# Side-chain changes in a minibinder against a PadR regulator

The target was the PadR family transcriptional regulator PadR, from the Terrabacteria group.

Target sequence: MNTISSDVIRGYIDTIILFLLLNGPSYGYAISKEIREKSDDKYVIKETTLYSAFSRMQKNGYIQSYAGQAENGKKRTYYTITDEGRRHYRDKCEEWVLTKDVIERFITEE

Starting binder sequence: SISLEEAIERIKNAKSLDEAKSIALKFMLANKNASQEEKEKYADELADAALKTFGYRELGVPESEEGVEYSYSVDIIEAAVYILDLAKTV

Predicted complex (target, then binder):
Amino acid sequence: MNTISSDVIRGYIDTIILFLLLNGPSYGYAISKEIREKSDDKYVIKETTLYSAFSRMQKNGYIQSYAGQAENGKKRTYYTITDEGRRHYRDKCEEWVLTKDVIERFITEE
Amino acid sequence: SISLEEAIERIKNAKSLDEAKSIALKFMLANKNASQEEKEKYADELADAALKTFGYRELGVPESEEGVEYSYSVDIIEAAVYILDLAKTV
């Protein structure tokens, strides 16, 4: 019961992924694992949701992909954030600060 | 028309990503009048089947969550995204 609803998280999936790419390239499994770990198991992203977000962000110019290989020689797709992606991430962080401030004025007690 | 289960089975036996995409397209066209929620569910399950089937084949390992996730190449991912997008385009 301590998992976030898909409808609530949907507007922030791209921002979460961009955050995880700020310090260098990554790949789908690593990103999905980090999302689960950093959310303390409160959010487990579906593979189809993850790859749909990658496709959308590539189309918008926020990330780029390249084909590579894991240490075992198997194929792997890597993703890296662009300058436009970094700008988008910062804009969404500013948007979140305003959103949180507004909402907290109406949700003050449990 | 075939059931979602039969379409998934055909994708699991497909010889190429193009065949998997064709199977998914035919299924989604046969179900174009389903609700948007149903179409999204169908596309999600068909895309997942394609992603795991072809990812597993590239790895040469038994189906497992860890092994399949490590091996997705760009063409497999693009095929899965194509299938997902059928919920919006058919």

All structures and binding outcomes here were computed, and none was checked by experiment.

## The binder's loop and helices 3 and 4

Changing E to V at position 69, in the binder's loop, was predicted to be harmless, and the starting design remained the running best. The glutamate had rested against target Y29, whereas valine only grazed target E47. In this design, the Y29 contact apparently counted for little.

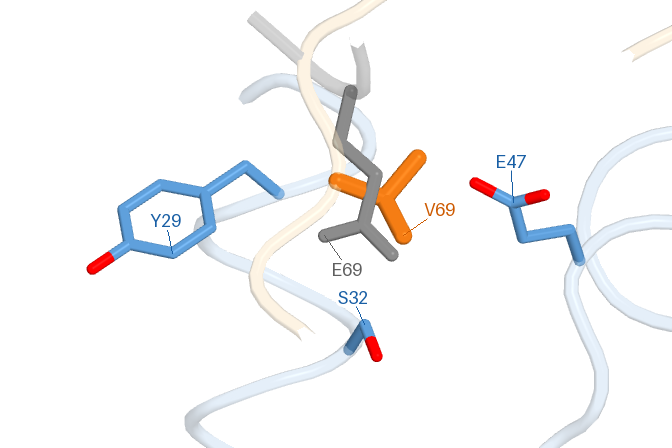
E to V at position 69, with the old side chain gray, the new one orange and target Y29, S32 and E47 blue. Throughout, dashed lines are the polar contacts of just the one model drawn; the text counts only contacts that most of the models share.

D to W at position 44, in helix 3, brought a large predicted loss. The aspartate had formed a salt bridge with target K46 and a hydrogen bond to target T48, and the variant could not be placed reliably on the target. A bulky, uncharged ring probably suited this polar site poorly.

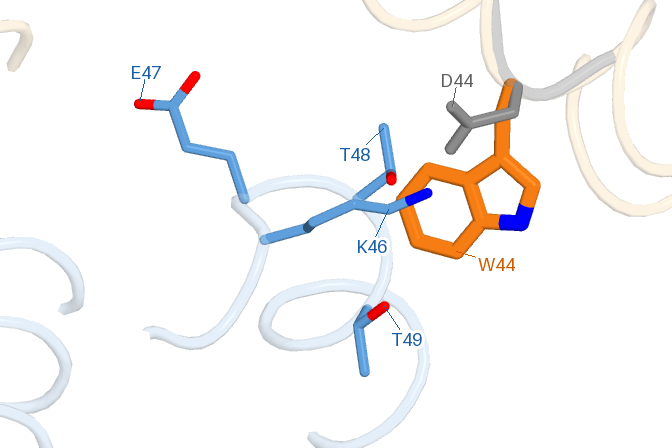
D to W at position 44, overlaid on the earlier pose beside target K46, E47, T48 and T49.

V to K at position 74, in helix 4, was expected to enhance affinity, and this variant became the running best. Valine had sat against target T77, while lysine lightly brushed target S65 and T77. A polar side chain may have suited these hydroxyl-bearing neighbors, although the contacts alone did not explain the gain.

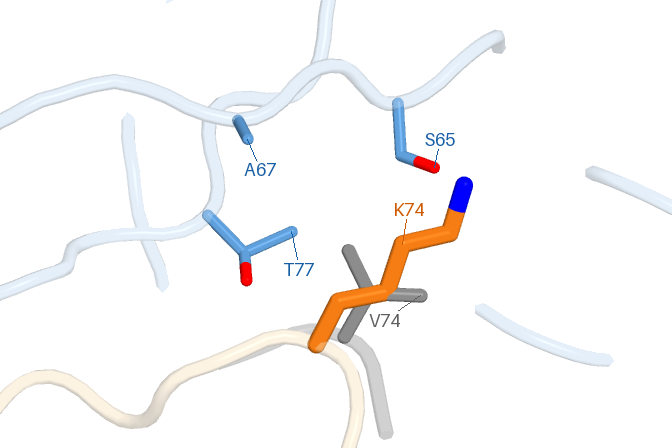
V to K at position 74, near target S65, A67 and T77.

Y to L at loop position 70 was predicted to be helpful and was carried forward with binder K74. Tyrosine had lain against target Y29 and E47, hydrogen bonding to the latter; leucine scarcely reached either. Binder K74 now settled against target T77, while binder L51 lost contact with target Y51. The smaller residue may have let the loop seat better.

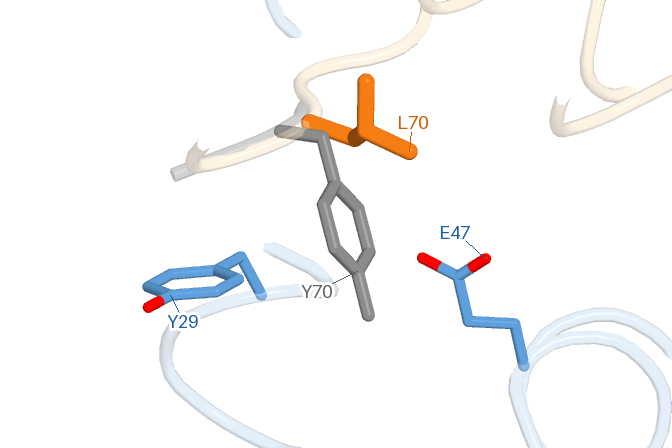
Y to L at position 70, beside target Y29 and E47.

On this new running best, E to M at position 69 was expected to hurt badly. Besides touching target Y29, the glutamate now made a hydrogen bond to target Y27 and a salt bridge with target R76. Methionine made neither, and the backbone hydrogen bond between binder Y72 and target T77 also disappeared. The glutamate seemingly had more to lose than when valine replaced it.

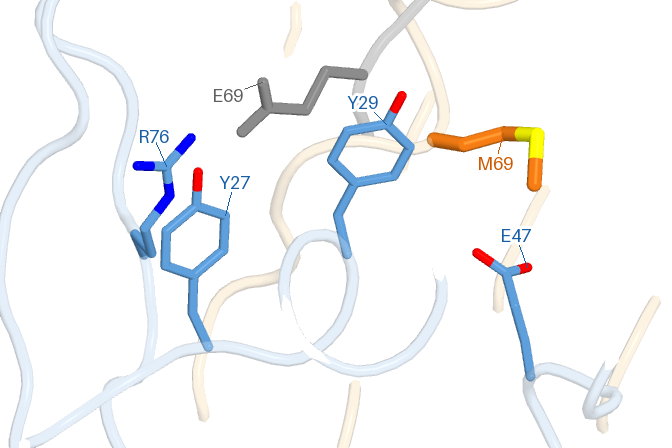
E to M at position 69, with target Y27, Y29, E47 and R76.

The predicted effect of E to I at position 69 was also strongly negative. Isoleucine nestled against target Y29, S32 and E47, but the bonds to target Y27 and R76 were gone, as was binder Y72's backbone pairing with target T77. Added packing apparently could not replace these polar links.

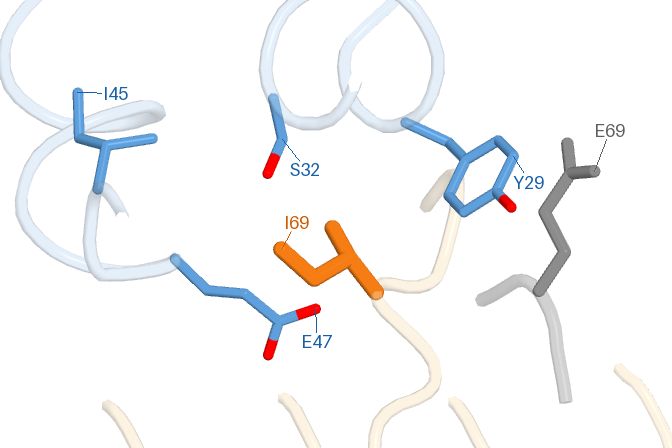
E to I at position 69, with the old binder overlaid on the new pose near target Y29, S32 and E47.

S to W at loop position 71 was predicted to be harmful. Serine had hydrogen bonded to target R76; tryptophan spread across target A70, N72 and R76 without that bond. Binder L59, S73 and K74 also lost packing contacts, suggesting that the ring disturbed the surrounding fit.

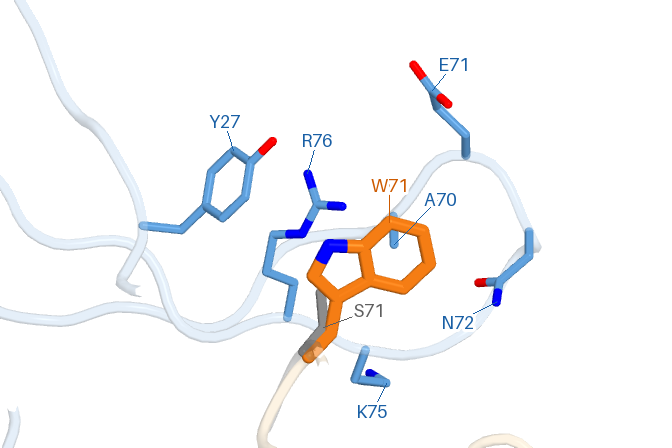
S to W at position 71, near target A70, N72 and R76.

K to W at position 74 was expected neither to help nor to hurt, so lysine stayed. Tryptophan gave up the packing against target T77 but kept the backbone hydrogen bond to it. That bond needed no particular side chain, which may explain the tolerance.

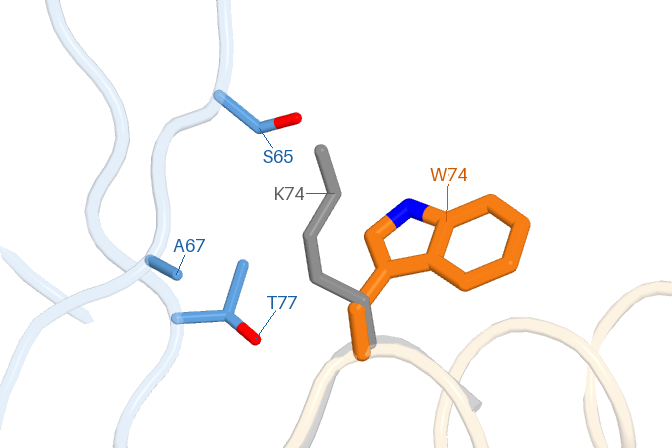
K to W at position 74, alongside target S65, A67 and T77.

## The helical body of the binder

D to Q at position 44 was expected to reduce affinity. Glutamine only skimmed target K46 and T48, losing the salt bridge and the hydrogen bond. Polarity alone seemed insufficient without aspartate's charge or shorter reach.

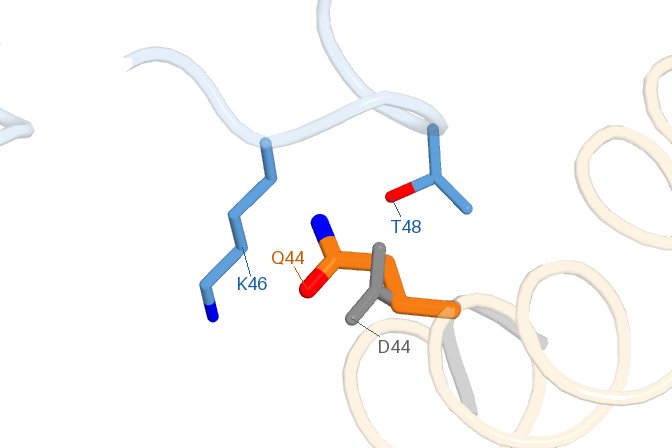
D to Q at position 44, next to target K46 and T48.

L to E at position 29, in helix 2, had a neutral predicted effect and was not kept. Neither residue made a lasting contact with the target, consistent with a position outside the interface.

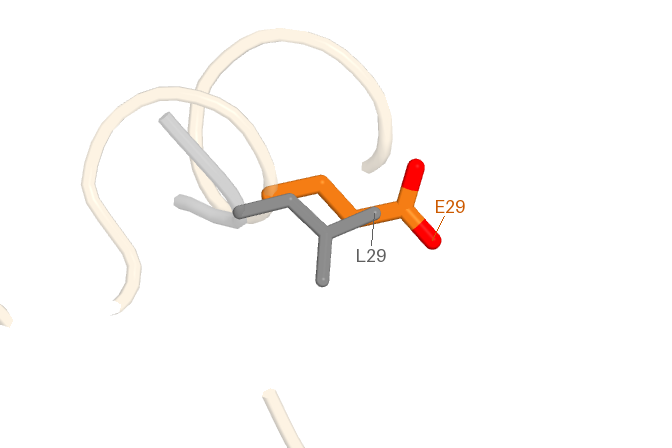
L to E at position 29, with no target residue near enough to draw.

V to A at position 81, in helix 4, produced a large predicted loss. Valine had leaned on target S55; alanine met target S52 instead, and the binder shifted. Binder I77 gained contact with target S55, but binder L59 and E69 lost their packing against target K74 and Y29, respectively, and binder Y72 lost its backbone pairing. Valine's bulk probably helped set the docking position.

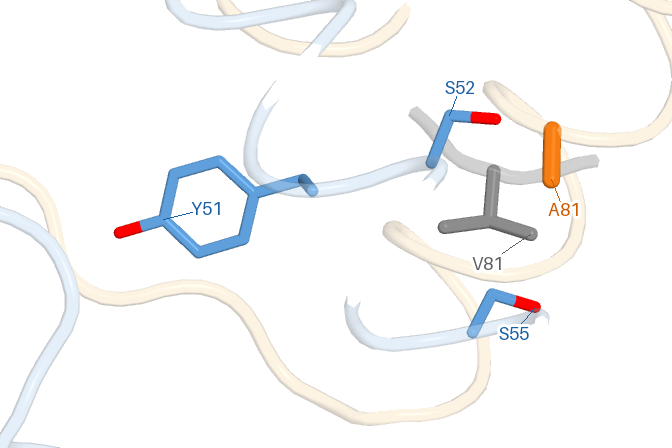
V to A at position 81, facing target Y51, S52 and S55.

L to F at position 51, in helix 3, was predicted to be very harmful. Leucine had pressed against target E47, whereas phenylalanine lay on target T48 and Y51. The salt bridge between binder K52 and target E47 was lost, perhaps because the larger ring altered how the helix sat.

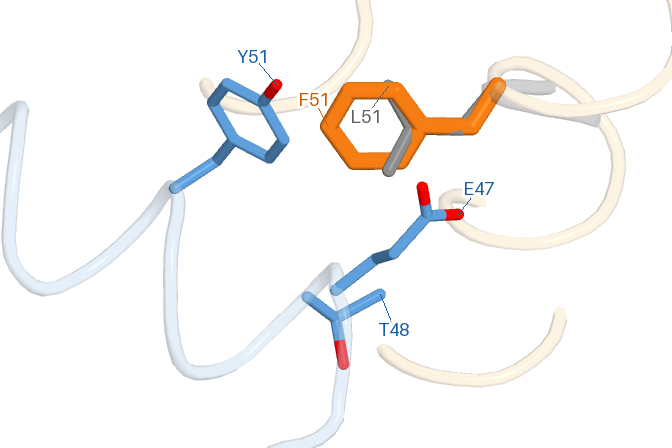
L to F at position 51, with target E47, T48 and Y51.

## Contacts around target K75, T48 and Y29

For S to H at loop position 73, the predicted effect was strongly negative. Both residues touched target K75, and binder L59 gained a backbone hydrogen bond to target K74. However, target T77 lost its backbone pairing with binder Y72 and its packing with binder K74. Histidine may have been too large for the chains to lie closely together.

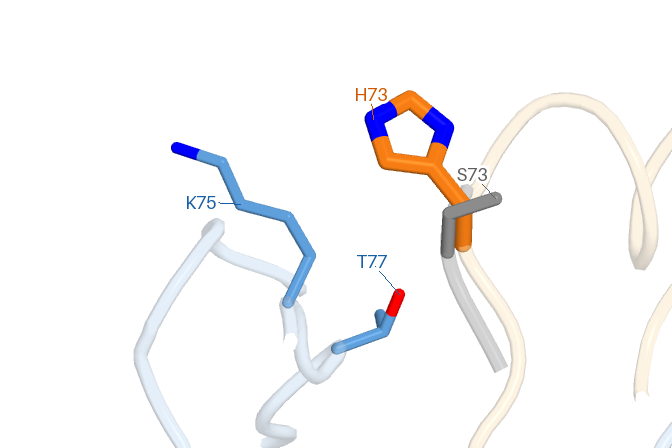
S to H at position 73, beside target K75 and T77.

L to T at position 84, in helix 4, was expected to hurt. Leucine had rested on target T48, while the shorter threonine made only glancing contact with target T48 and S52. Binder Y72's backbone pairing and binder K74's packing with target T77 also vanished. Threonine probably left this site underfilled.

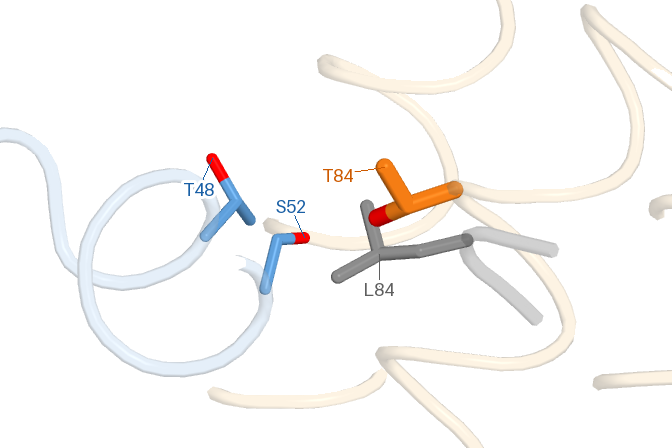
L to T at position 84, near target T48 and S52.

D to Y at position 44 was expected to reduce affinity sharply. Tyrosine merely grazed target T48 and reproduced neither of aspartate's bonds. Binder L51 gained contact with target Y51, but binder K52 lost its salt bridge with target E47. Like tryptophan and glutamine, tyrosine pointed to a preference for a short acid here.

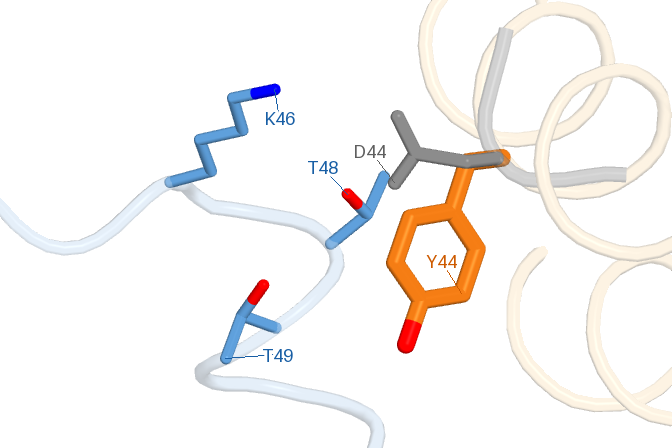
D to Y at position 44, with target K46, T48 and T49.

E to F at position 69 gave a large predicted loss. The ring contacted target Y29, S32, E47 and L50, and binder L70 gained a backbone hydrogen bond to target E47. Yet the glutamate's bonds to target Y27 and R76 disappeared, along with backbone bonds from binder Y72 and K74 to target T77. Broader packing again seemed a poor trade for polar bonds.

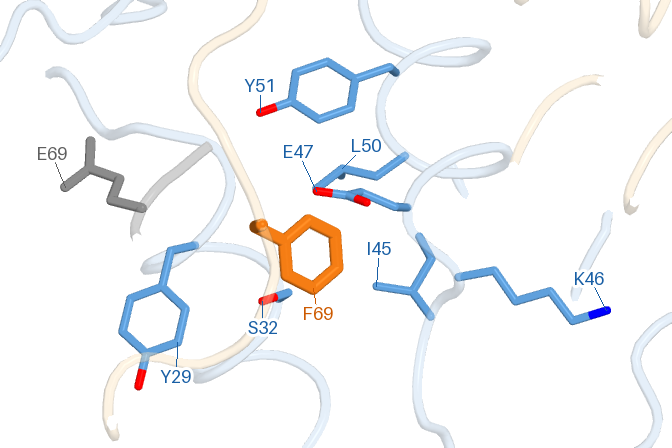
E to F at position 69, with the old binder overlaid on the new pose near target Y29, S32, E47 and L50.

L to F at position 84 was predicted to be harmful. Phenylalanine kept leucine's contact with target T48 and added target S52. Binder L51 reached target Y51, but binder K74 no longer packed against target T77. These mixed changes offered no clear explanation, though together with the threonine variant they suggested that leucine's size and shape fitted best.

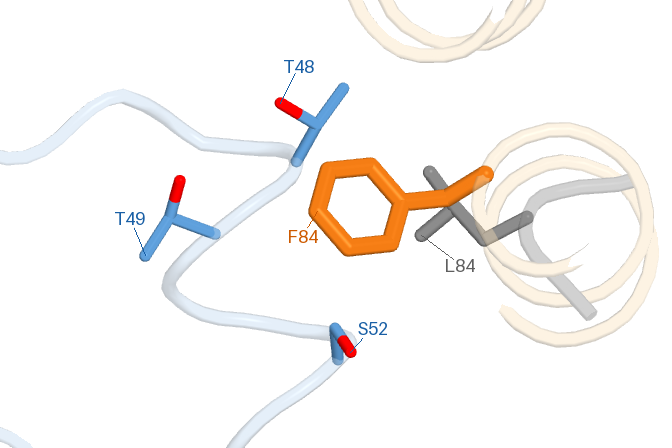
L to F at position 84, facing target T48, T49 and S52.

## The whole interface

The best design combined V to K at position 74 with Y to L at position 70. It showed a large predicted gain over the start, with a confidently modelled interface.

Final binder sequence: SISLEEAIERIKNAKSLDEAKSIALKFMLANKNASQEEKEKYADELADAALKTFGYRELGVPESEEGVELSYSKDIIEAAVYILDLAKTV

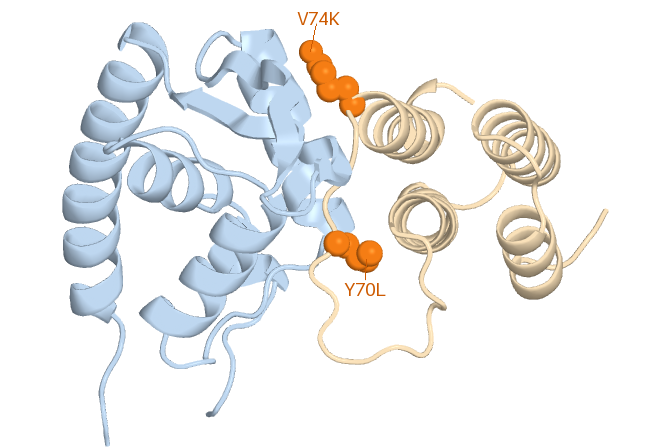
The final complex, with the target pale blue, the binder pale orange and side chains differing from the start as orange spheres.

The predictions favored a binder with well-placed polar anchors: aspartate at 44 for target K46 and T48, glutamate at 69 for target Y27 and R76, and serine at 71 for target R76. They also favored a compact loop, with leucine over tyrosine at 70 and serine over histidine at 73. The backbone pairing of binder Y72 with target T77 appeared worth protecting, as did the salt bridge from binder K52 to target E47, since their loss repeatedly accompanied poorer variants, although neither residue was itself changed.

On the binder's helices, the predictions preferred medium-sized aliphatic side chains: L51 against target E47, V81 against target S55 and L84 against target T48. At binder position 74, lysine did better than valine, and tryptophan about as well as lysine. The changes to avoid were removing an acid engaged in a salt bridge, shrinking position 81 or 84, and placing an aromatic ring at 44, 51, 69, 71, 73 or 84, even where it touched more of the target.